The target is the protein component of ribonuclease P from Alteromonadales.

Target sequence: MFDNATPAVSPSFTVLARKNTLSTPRLGITLAKKRIRKAHDRNRLKRLVRESFRHKQHNLPNVDIIVIGKSGADNLSNQEVFATLDKLWKKLNKRCGNS

Starting minibinder sequence: EDDYELTEEEIKPILKEQFIFLISFEFDEYLEEMKEKGEDLTEKEIFKLFKPEMIDIFEDLAEEVGLDPEEIDEFFDEVRAAR

Here is the predicted structure of the unmutated complex.
């Protein structure tokens, strides 16, 4: 219950993790309507986060992962979102175990 | 295939657990700093100094992640009660 990793933080996203009892990571996405106001932008960001997660999931620890989209995330291009998420996945791996 | 995704009902308790963990972690670090400074205060007295210094930071984070900032006071109380 209390085996939590320190959050991986960037200006546009925060990634939280909680140890799970499964043999695979799971993904949650939180994009507050007050912070990212256009539905199209929220749908785009969700799609990009899911795509990035699916590409990396076999290299991630067995944790439940919450990706939090912060103010300004909607201003990032697709490439910038992927680059940011890749750095956050690396930070998560480092904090949950040695890669 | 979306068997890897958490529902909103699953996300909320994880966020709560993470906040409680982070508050407790920050308080442990605050305790160590107070001991290094030679403060002769009880843990309860030190928590009374800690809470007002940190609660705004956690309320701001709660707002960013879509949690009600008013819940943060309860999270601090839970951390205090566990000690």
């Amino acid at each position: 219950m209390f085996d939590n990793a320190t959050p991986a933080v960037s200006p546009s996203f925060t990634v939280l993790a909680r140890k799970n009892t499964l043999s695979t990571p799971r993904l949650g996405i939180t994009l507050a309507k007050k912070r990212i106001r256009k539905a199209h932008d929220r749908n785009r960001l969700k799609r990009l986060v899911r795509e990035s997660f699916r590409h990396k999931q076999h290299n991630l620890p067995n944790v439940d992962i919450i990706v939090i989209g912060k103010s300004g995330a909607d201003n990032l291009s697709n490439q910038e979102v992927f680059a940011t998420l890749d750095k956050l996945w690396k930070k998560l791996n480092k904090r949950c175990g040695n890669s | 295939e979306d068997d890897y995704e958490l529902t909103e009902e699953e996300i909320k308790p994880i966020l709560k657990e993470q906040f409680i963990f982070l508050i407790s972690f920050e308080f442990d670090e605050y305790l160590e700093e107070m001991k290094e400074k030679g403060e002769d205060l009880t843990e309860k007295e030190i928590f009374k100094l800690f809470k007002p210094e940190m609660i705004d930071i956690f309320e701001d984070l709660a707002e960013e992640v879509g949690l009600d900032p008013e819940e943060i006071d309860e999270f601090f109380d839970e951390v205090r009660a566990a000690r």

All structures and outcomes here are computed predictions, and none has been confirmed by experiment.

Does predicted binding rise after L6R+Q18L? No, it falls, so the starting design remains the running best. Binder position 6 lies in a loop and position 18 in the first helix. Neither design can be placed reliably on the target, so contacts cannot explain the drop.

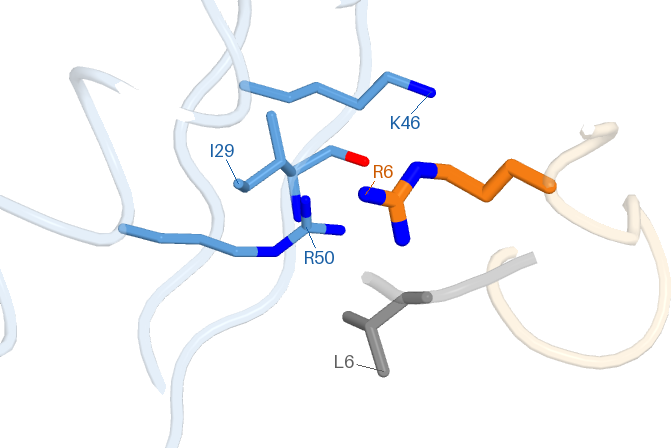
L6R is shown near target Ile29, Lys46 and Arg50, with the old binder laid onto the new pose, the old side chain gray, the new one orange and target residues blue. Each close-up shows one of several predicted models, with close polar atoms joined by dashes; the discussion ignores those that don't recur across predictions.

Does I11M+E64T leave predicted binding intact? Yes, and it improves it, so both substitutions carry forward. The binder now has a credible pose. Its Met11, in the first helix, rests against target Gly28, Ile29 and Ile66, while its Thr64, in the second, just grazes target Thr30. Flexible, nonpolar methionine plausibly suits that hydrophobic patch, though either substitution could account for the gain.

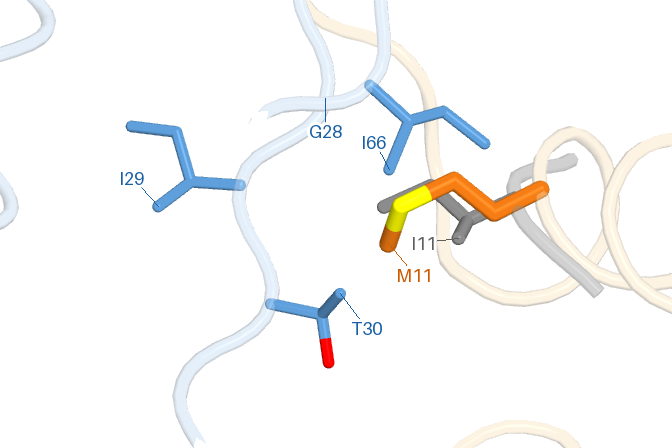
I11M is shown with target Gly28, Ile29, Thr30 and Ile66.

Would L6A+L22D be preferred over the running best for engaging the target? No, the running best is predicted to bind far better. There, binder Leu6 lies against target Arg26, Leu27, Gly28 and Asp64, and binder Leu22, in the first helix, meets target Pro7 and Leu16. The candidate has no dependable pose. Shrinking one leucine and replacing the other with a charge probably removes useful nonpolar packing.

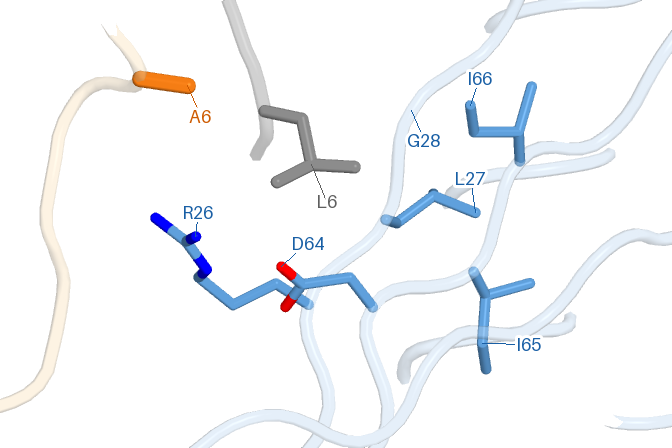
L6A is shown near target Arg26, Leu27, Gly28 and Asp64, with the candidate laid onto the earlier pose.

Is E17L+L22V something I'd regret ordering? Probably; predicted binding gets far worse, and the placement becomes uncertain. Leucine cannot make the salt bridge that binder Glu17, in the first helix, forms with target Arg18. Valine may also be too short to replace binder Leu22 against target Pro7 and Leu16.

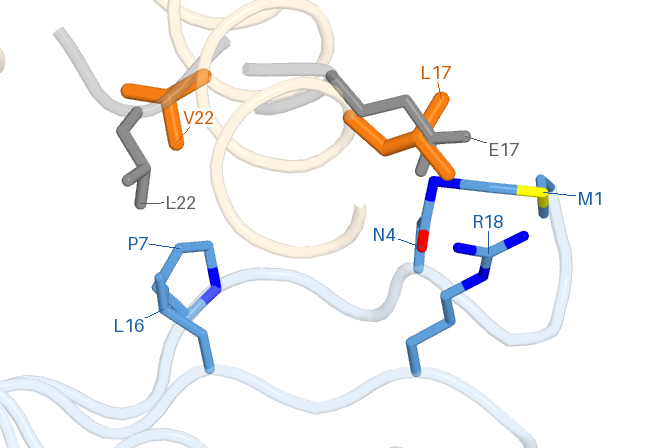
L22V and E17L are shown with target Pro7, Leu16 and Arg18.

Does modelled binding rise after F25A+E32R+I57F? Yes, by a large margin, and all three substitutions are kept. In the second helix, binder Phe57 retains isoleucine's contact with target Lys70 and also reaches Ile68, suggesting that the ring covers more nonpolar surface. In the first helix, binder Ala25 keeps target Pro7 but gives up Thr6, and binder position 32 has no lasting contact before or after. Binder Gln18 gains a hydrogen bond to the backbone of target Ala17, binder Leu22 reaches target Ile68, and target Arg35 switches its salt bridge from binder Asp56 to Asp60. No single substitution can take the credit.

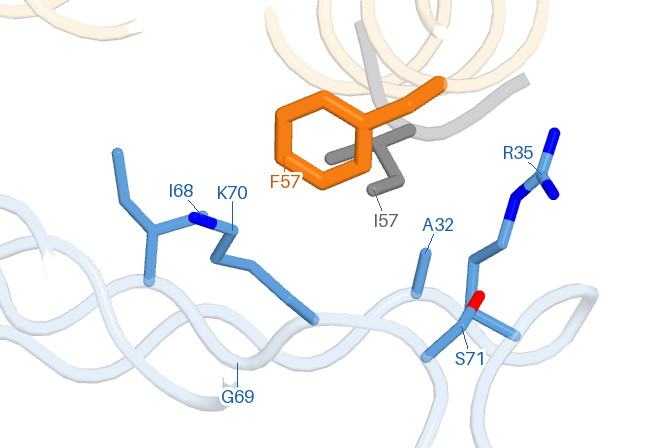
I57F is shown with target Arg35, Ile68 and Lys70.

Does L6W+E17M+E63L leave predicted binding intact? No, it impairs it severely. Binder Trp6 keeps leucine's contacts and adds target Ile65 and Ile66, but two salt bridges disappear: binder Glu17 to target Arg18, and binder Glu63, in the second helix, to target Lys34. Binder Gln18 also loses its hydrogen bond. The added packing may not repay those polar losses, or tryptophan may itself fit poorly.

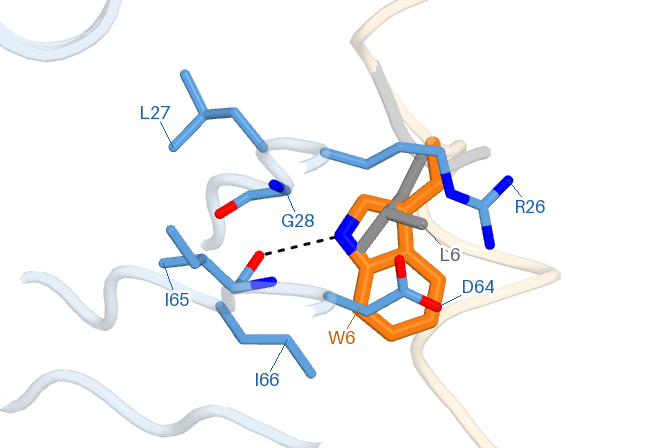
L6W is shown with target Arg26, Leu27, Ile65 and Ile66.

Would E29F+E59Y be preferred over the running best? Yes, it is predicted to bind better and takes its place. In the first helix, binder Glu29 meets only target Val9, whereas Phe29 spreads across target Val9, Ser10 and Pro11. An aromatic face plausibly suits this uncharged loop better than a carboxylate does. Binder position 59, in the second helix, makes no consistent contact either way, though its effect is not isolated.

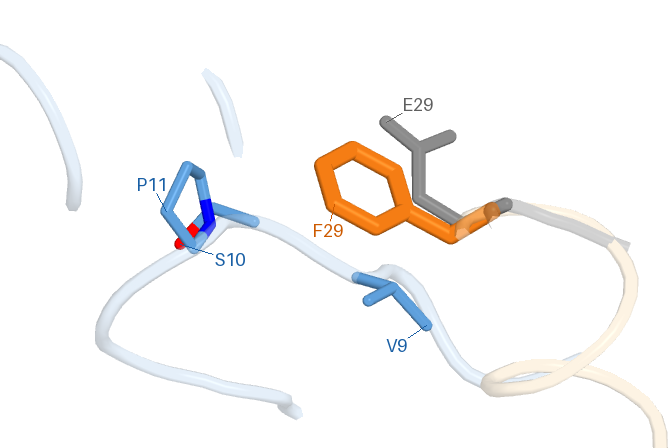
E29F is shown with target Val9, Ser10 and Pro11.

Would I regret ordering P13R+T64Y? Not really; predicted binding is about the same, and the running best stays. Binder position 13, in the first helix, has no regular partner in either design. Binder Tyr64 gains packing against target Thr30, but binder Tyr4 loses packing against target Leu27 and Arg54, among other shifts. Gains and losses may cancel.

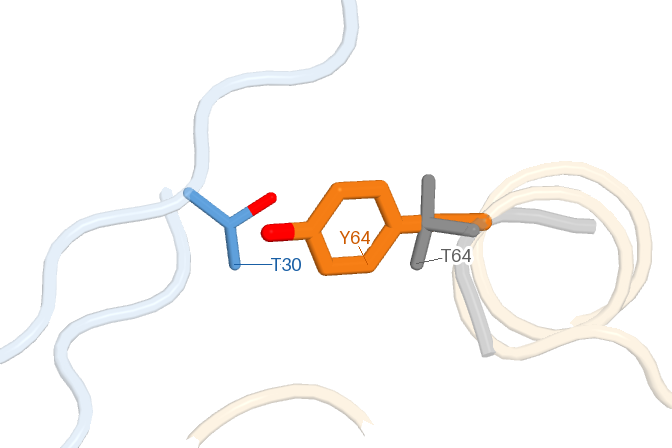
T64Y is shown with target Thr30.

Does predicted binding rise after E5D+E26S+F57Y? No, it falls sharply, and the binder shifts. Its loop residue Asp5 keeps the salt bridge to target Arg50 but loses the packing there. Binder Glu26, in the first helix, lies against target Val9, hydrogen-bonds to Thr14 and pairs with Lys70; short, neutral serine does none of this. Binder Tyr57 loses target Ile68 and Lys70, perhaps because its added hydroxyl is hard to accommodate.

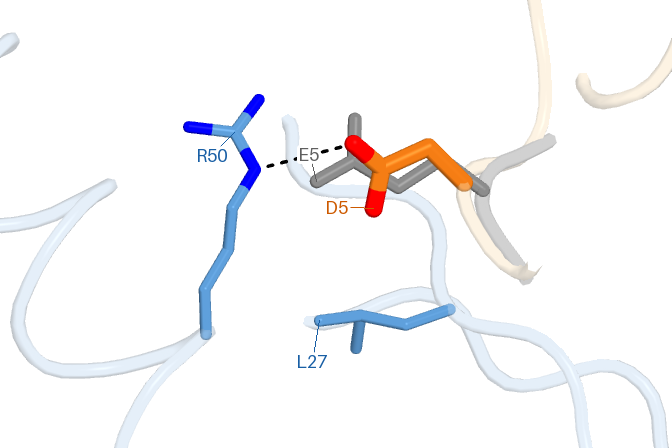
E5D is shown with target Leu27 and Arg50.

Does A25M+E26A+F57Y preserve modelled binding? No, it weakens it greatly. The pose moves, none of the new side chains holds a contact, and binder Leu22 leaves target Leu16 and Ile68. Methionine may crowd the spot where binder Ala25 meets target Pro7. However, this candidate and the previous one both remove binder Glu26 and introduce Tyr57, so the causes remain entangled.

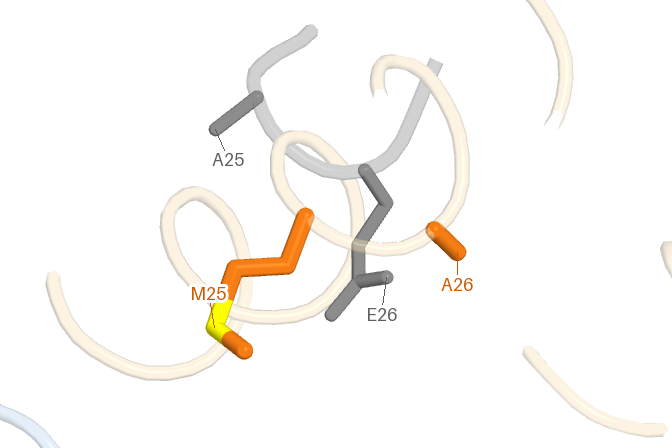
E26A and A25M are shown with the old binder laid onto the new pose and no target residue near enough to draw.

Would L15R+L22A+F29Y be favored for engaging the target? No, the running best is predicted to bind far better. All three first-helix positions lose packing. Binder Arg15 only brushes target Ile66, where leucine sits firmly; binder Ala22 gives up target Pro7, Thr14, Leu16 and Ile68; and binder Tyr29 leaves the target loop from Val9 to Pro11. Together, the changes probably make this face a poorer match for a largely nonpolar surface.

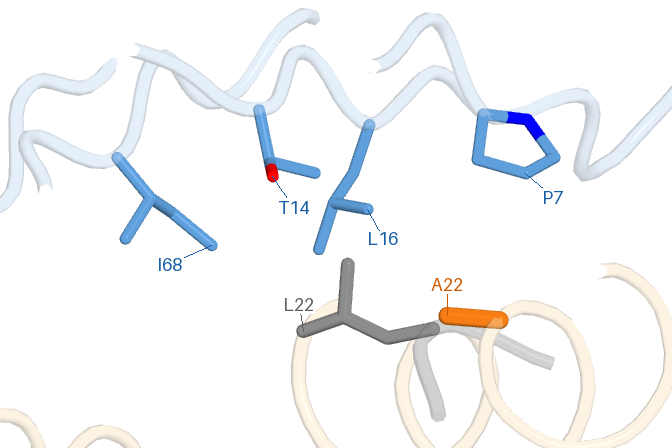
L22A is shown with target Pro7, Thr14, Leu16 and Ile68.

Is F21Y+D56Y an order I'd regret? Probably; expected binding is much worse. In the first helix, binder position 21 trades a faint contact with target Pro7 for one with Arg95. In the second, binder position 56 loses its backbone hydrogen bond to target Arg35. The pose shifts, and binder Leu22 parts from target Ile68. The modest local changes do not readily explain so large a drop.

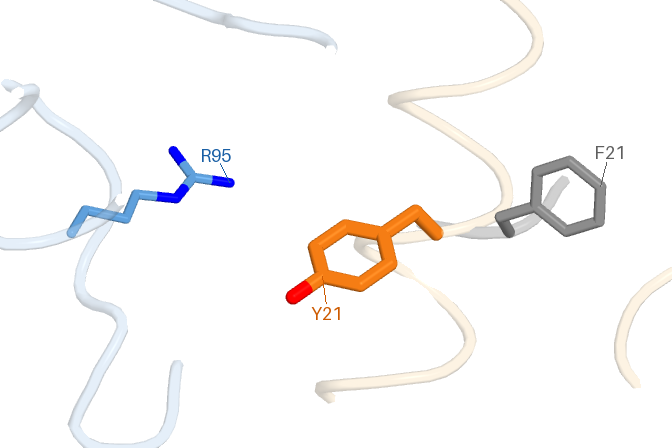
F21Y is shown near target Arg95, with the old binder laid onto the new pose.

Does computed binding rise after Q18D+L61P? No, it falls steeply. Binder Asp18 gains a salt bridge to target Arg18 but gives up glutamine's packing with target Leu16 and its hydrogen bond to the Ala17 backbone. Binder Pro61 loses leucine's light contact with target Thr30 and Ile68. Proline lacks a backbone hydrogen-bond donor and may distort the second helix.

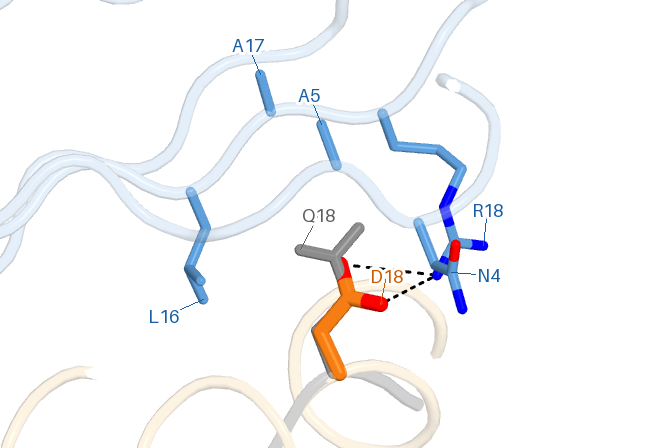
Q18D is shown with target Leu16, Ala17 and Arg18.

Does Y4K+F57V leave predicted binding intact? No, it impairs it badly, and the binder repositions. Its loop residue Lys4 keeps the backbone hydrogen bond with target Leu27, but exchanges tyrosine's packing against target Leu27, Phe53 and Arg54 for Thr24. Binder Val57 holds neither target Ile68 nor Lys70. Losing either aromatic ring could be responsible.

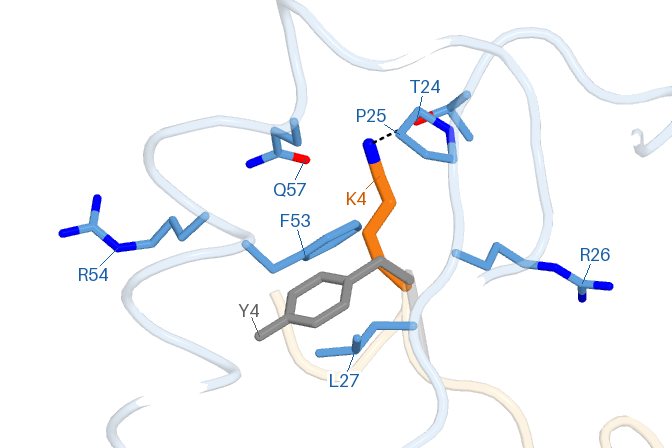
Y4K is shown with target Thr24, Leu27, Phe53 and Arg54.

Would E5M+I14V+E17Q be preferred over the running best? No; predicted binding is about equal, so nothing carries forward. Binder Met5 replaces a salt bridge to target Arg50 with broader packing against target Leu27, Ile29 and Arg50. Binder Val14, in the first helix, keeps target Arg18 and Ile66 but loses Asp64. Binder Gln17 holds target Arg18 by a hydrogen bond in place of a salt bridge. These two charges seem replaceable when other interactions stand in.

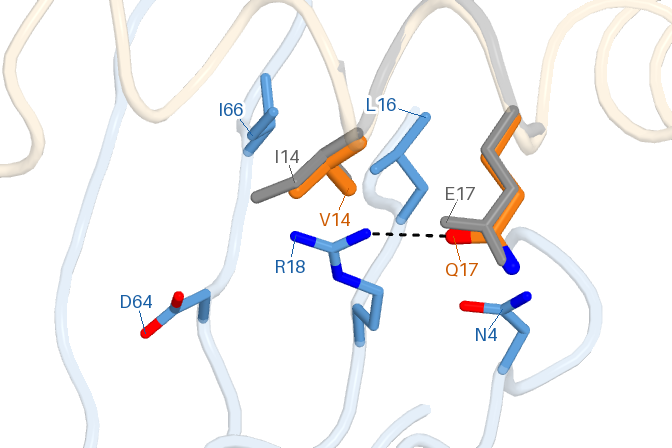
I14V and E17Q are shown with target Arg18, Asp64 and Ile66.

Would I regret ordering P13R+L15Y+K35R? No, predicted binding improves, and this candidate becomes the running best. Where binder Leu15 meets only target Ile66, Tyr15 also reaches target Leu16 and Ile68 and hydrogen-bonds to Thr30. A ring tipped with a hydroxyl seems well matched to a hydrophobic patch with a polar neighbor. Binder Leu61 and Thr64 settle against target Thr30, though binder Met11, Gln18 and Leu22 lose some packing. Binder positions 13 and 35, in the first helix, have no persistent contacts before or after, which points to Tyr15 without isolating it.

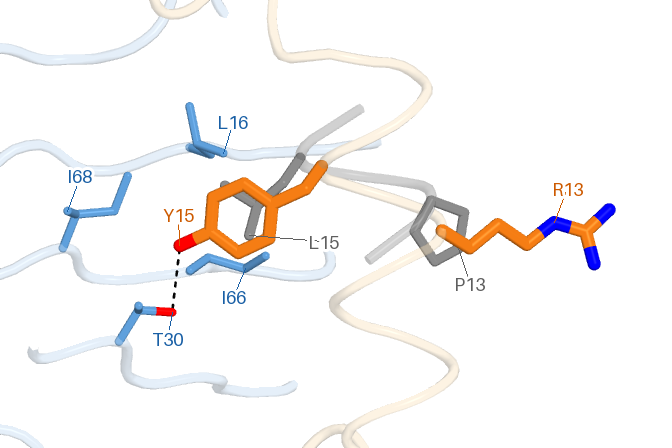
L15Y and P13R are shown with target Leu16, Thr30, Ile66 and Ile68.

Does predicted binding rise after Q18N+E26N? No, it falls. Binder Asn18 engages target Asn4 and Leu16, where glutamine now makes only glancing contacts. Binder Asn26 stays against target Val9, but loses the hydrogen bond to target Thr14 and reduces the Lys70 salt bridge to a hydrogen bond. Those losses may outweigh the gains.

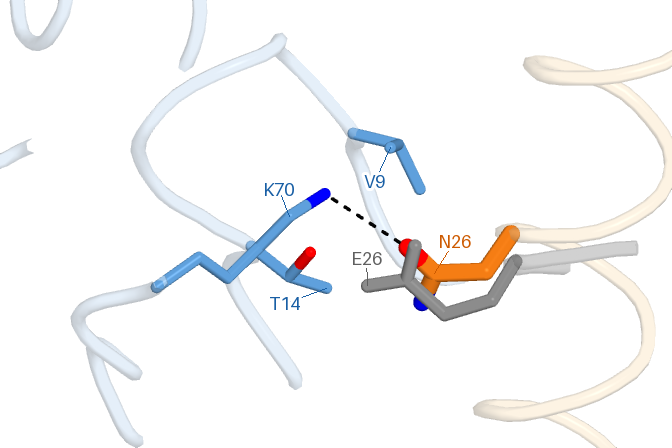
E26N is shown with target Val9, Thr14 and Lys70.

Does D3P+E26N preserve expected binding? No, it weakens it substantially. Binder Pro3, in the loop, just skims target Arg26, where aspartate has no stable partner. In a shifted pose, binder Asn26 meets target Ala5 in place of Val9, Thr14 and Lys70, and binder Leu22 leaves target Leu16 and Ile68. Glutamate may help hold the first helix in position, though proline could also contribute to the drop.

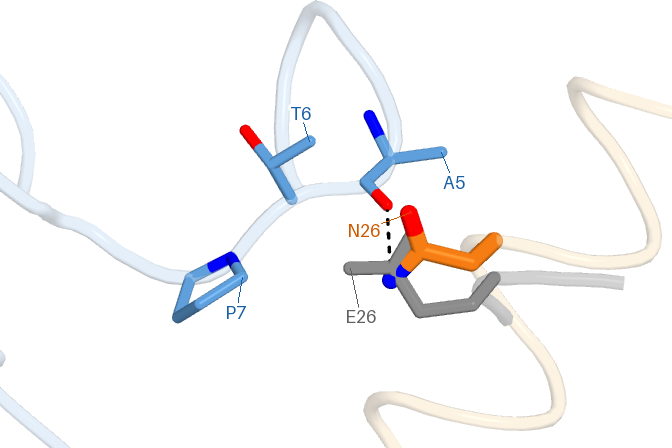
E26N is shown near target Ala5, Thr6 and Pro7, with the old binder laid onto the new pose.

Would Y4D+E26N+T64Y be preferred for engaging the target? No, the running best is predicted to bind far better. The candidate cannot be placed reliably, so its contacts are unknown. It alters three sites at once: binder Tyr4 beside target Thr24 and Leu27, binder Glu26 beside target Thr14 and Lys70, and binder Thr64 against target Thr30 and Ala32. The earlier tolerance of T64Y casts more suspicion on the other two substitutions, although the background differs.

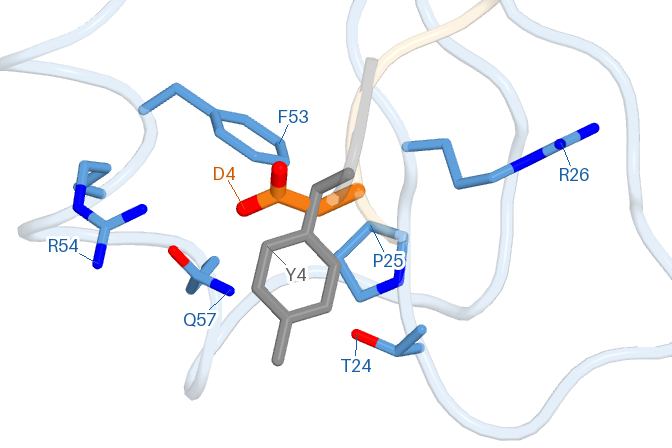
Y4D is shown with target Thr24, Arg26, Phe53 and Arg54.

The best design overall carries I11M+P13R+L15Y+F25A+E29F+E32R+K35R+I57F+E59Y+E64T. It has a confidently modelled interface and is predicted to bind far better than the start.

Final sequence: EDDYELTEEEMKRIYKEQFIFLISAEFDFYLREMREKGEDLTEKEIFKLFKPEMIDFFYDLAETVGLDPEEIDEFFDEVRAAR

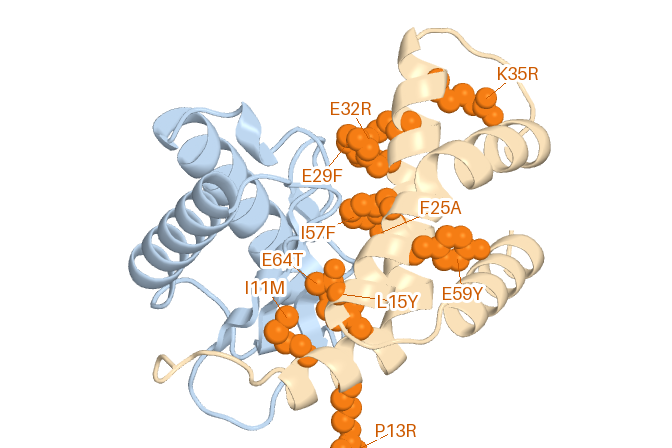
The whole final complex is shown with the target pale blue, the binder pale orange and side chains that differ from the start as orange spheres.

The predictions favor a binder that covers the target's strands around Leu16, Ile66 and Ile68 with substantial hydrophobic side chains. Binder Met11, Ile14, Tyr15, Leu22 and Leu61 fill this role, with Tyr15 adding a hydrogen bond to target Thr30. Phenylalanine is favored at binder position 29, over the target's Val9 to Pro11 loop, and at 57, beside target Lys70. Alanine suffices at binder position 25, and binder Tyr4 and Leu6 pair their backbones with target Leu27.

Around this center, the predictions favor acidic side chains facing basic ones: binder Glu5, Glu10, Glu17, Glu26, Asp60 and Glu63 meet target Arg50, Arg26, Arg18, Lys70, Arg35 and Lys34, respectively. Binder positions 5 and 17 tolerate neutral replacements that keep their partners, whereas every candidate lacking Glu26 is predicted to bind worse.

Because substitutions come in groups, the warnings are inferences. In the binder, the predictions argue against shrinking or charging Leu22, replacing Glu26, putting a charge at position 4 or 15, swapping Phe57 for tyrosine or valine, introducing proline into the second helix, and giving up polar interactions for bulk alone.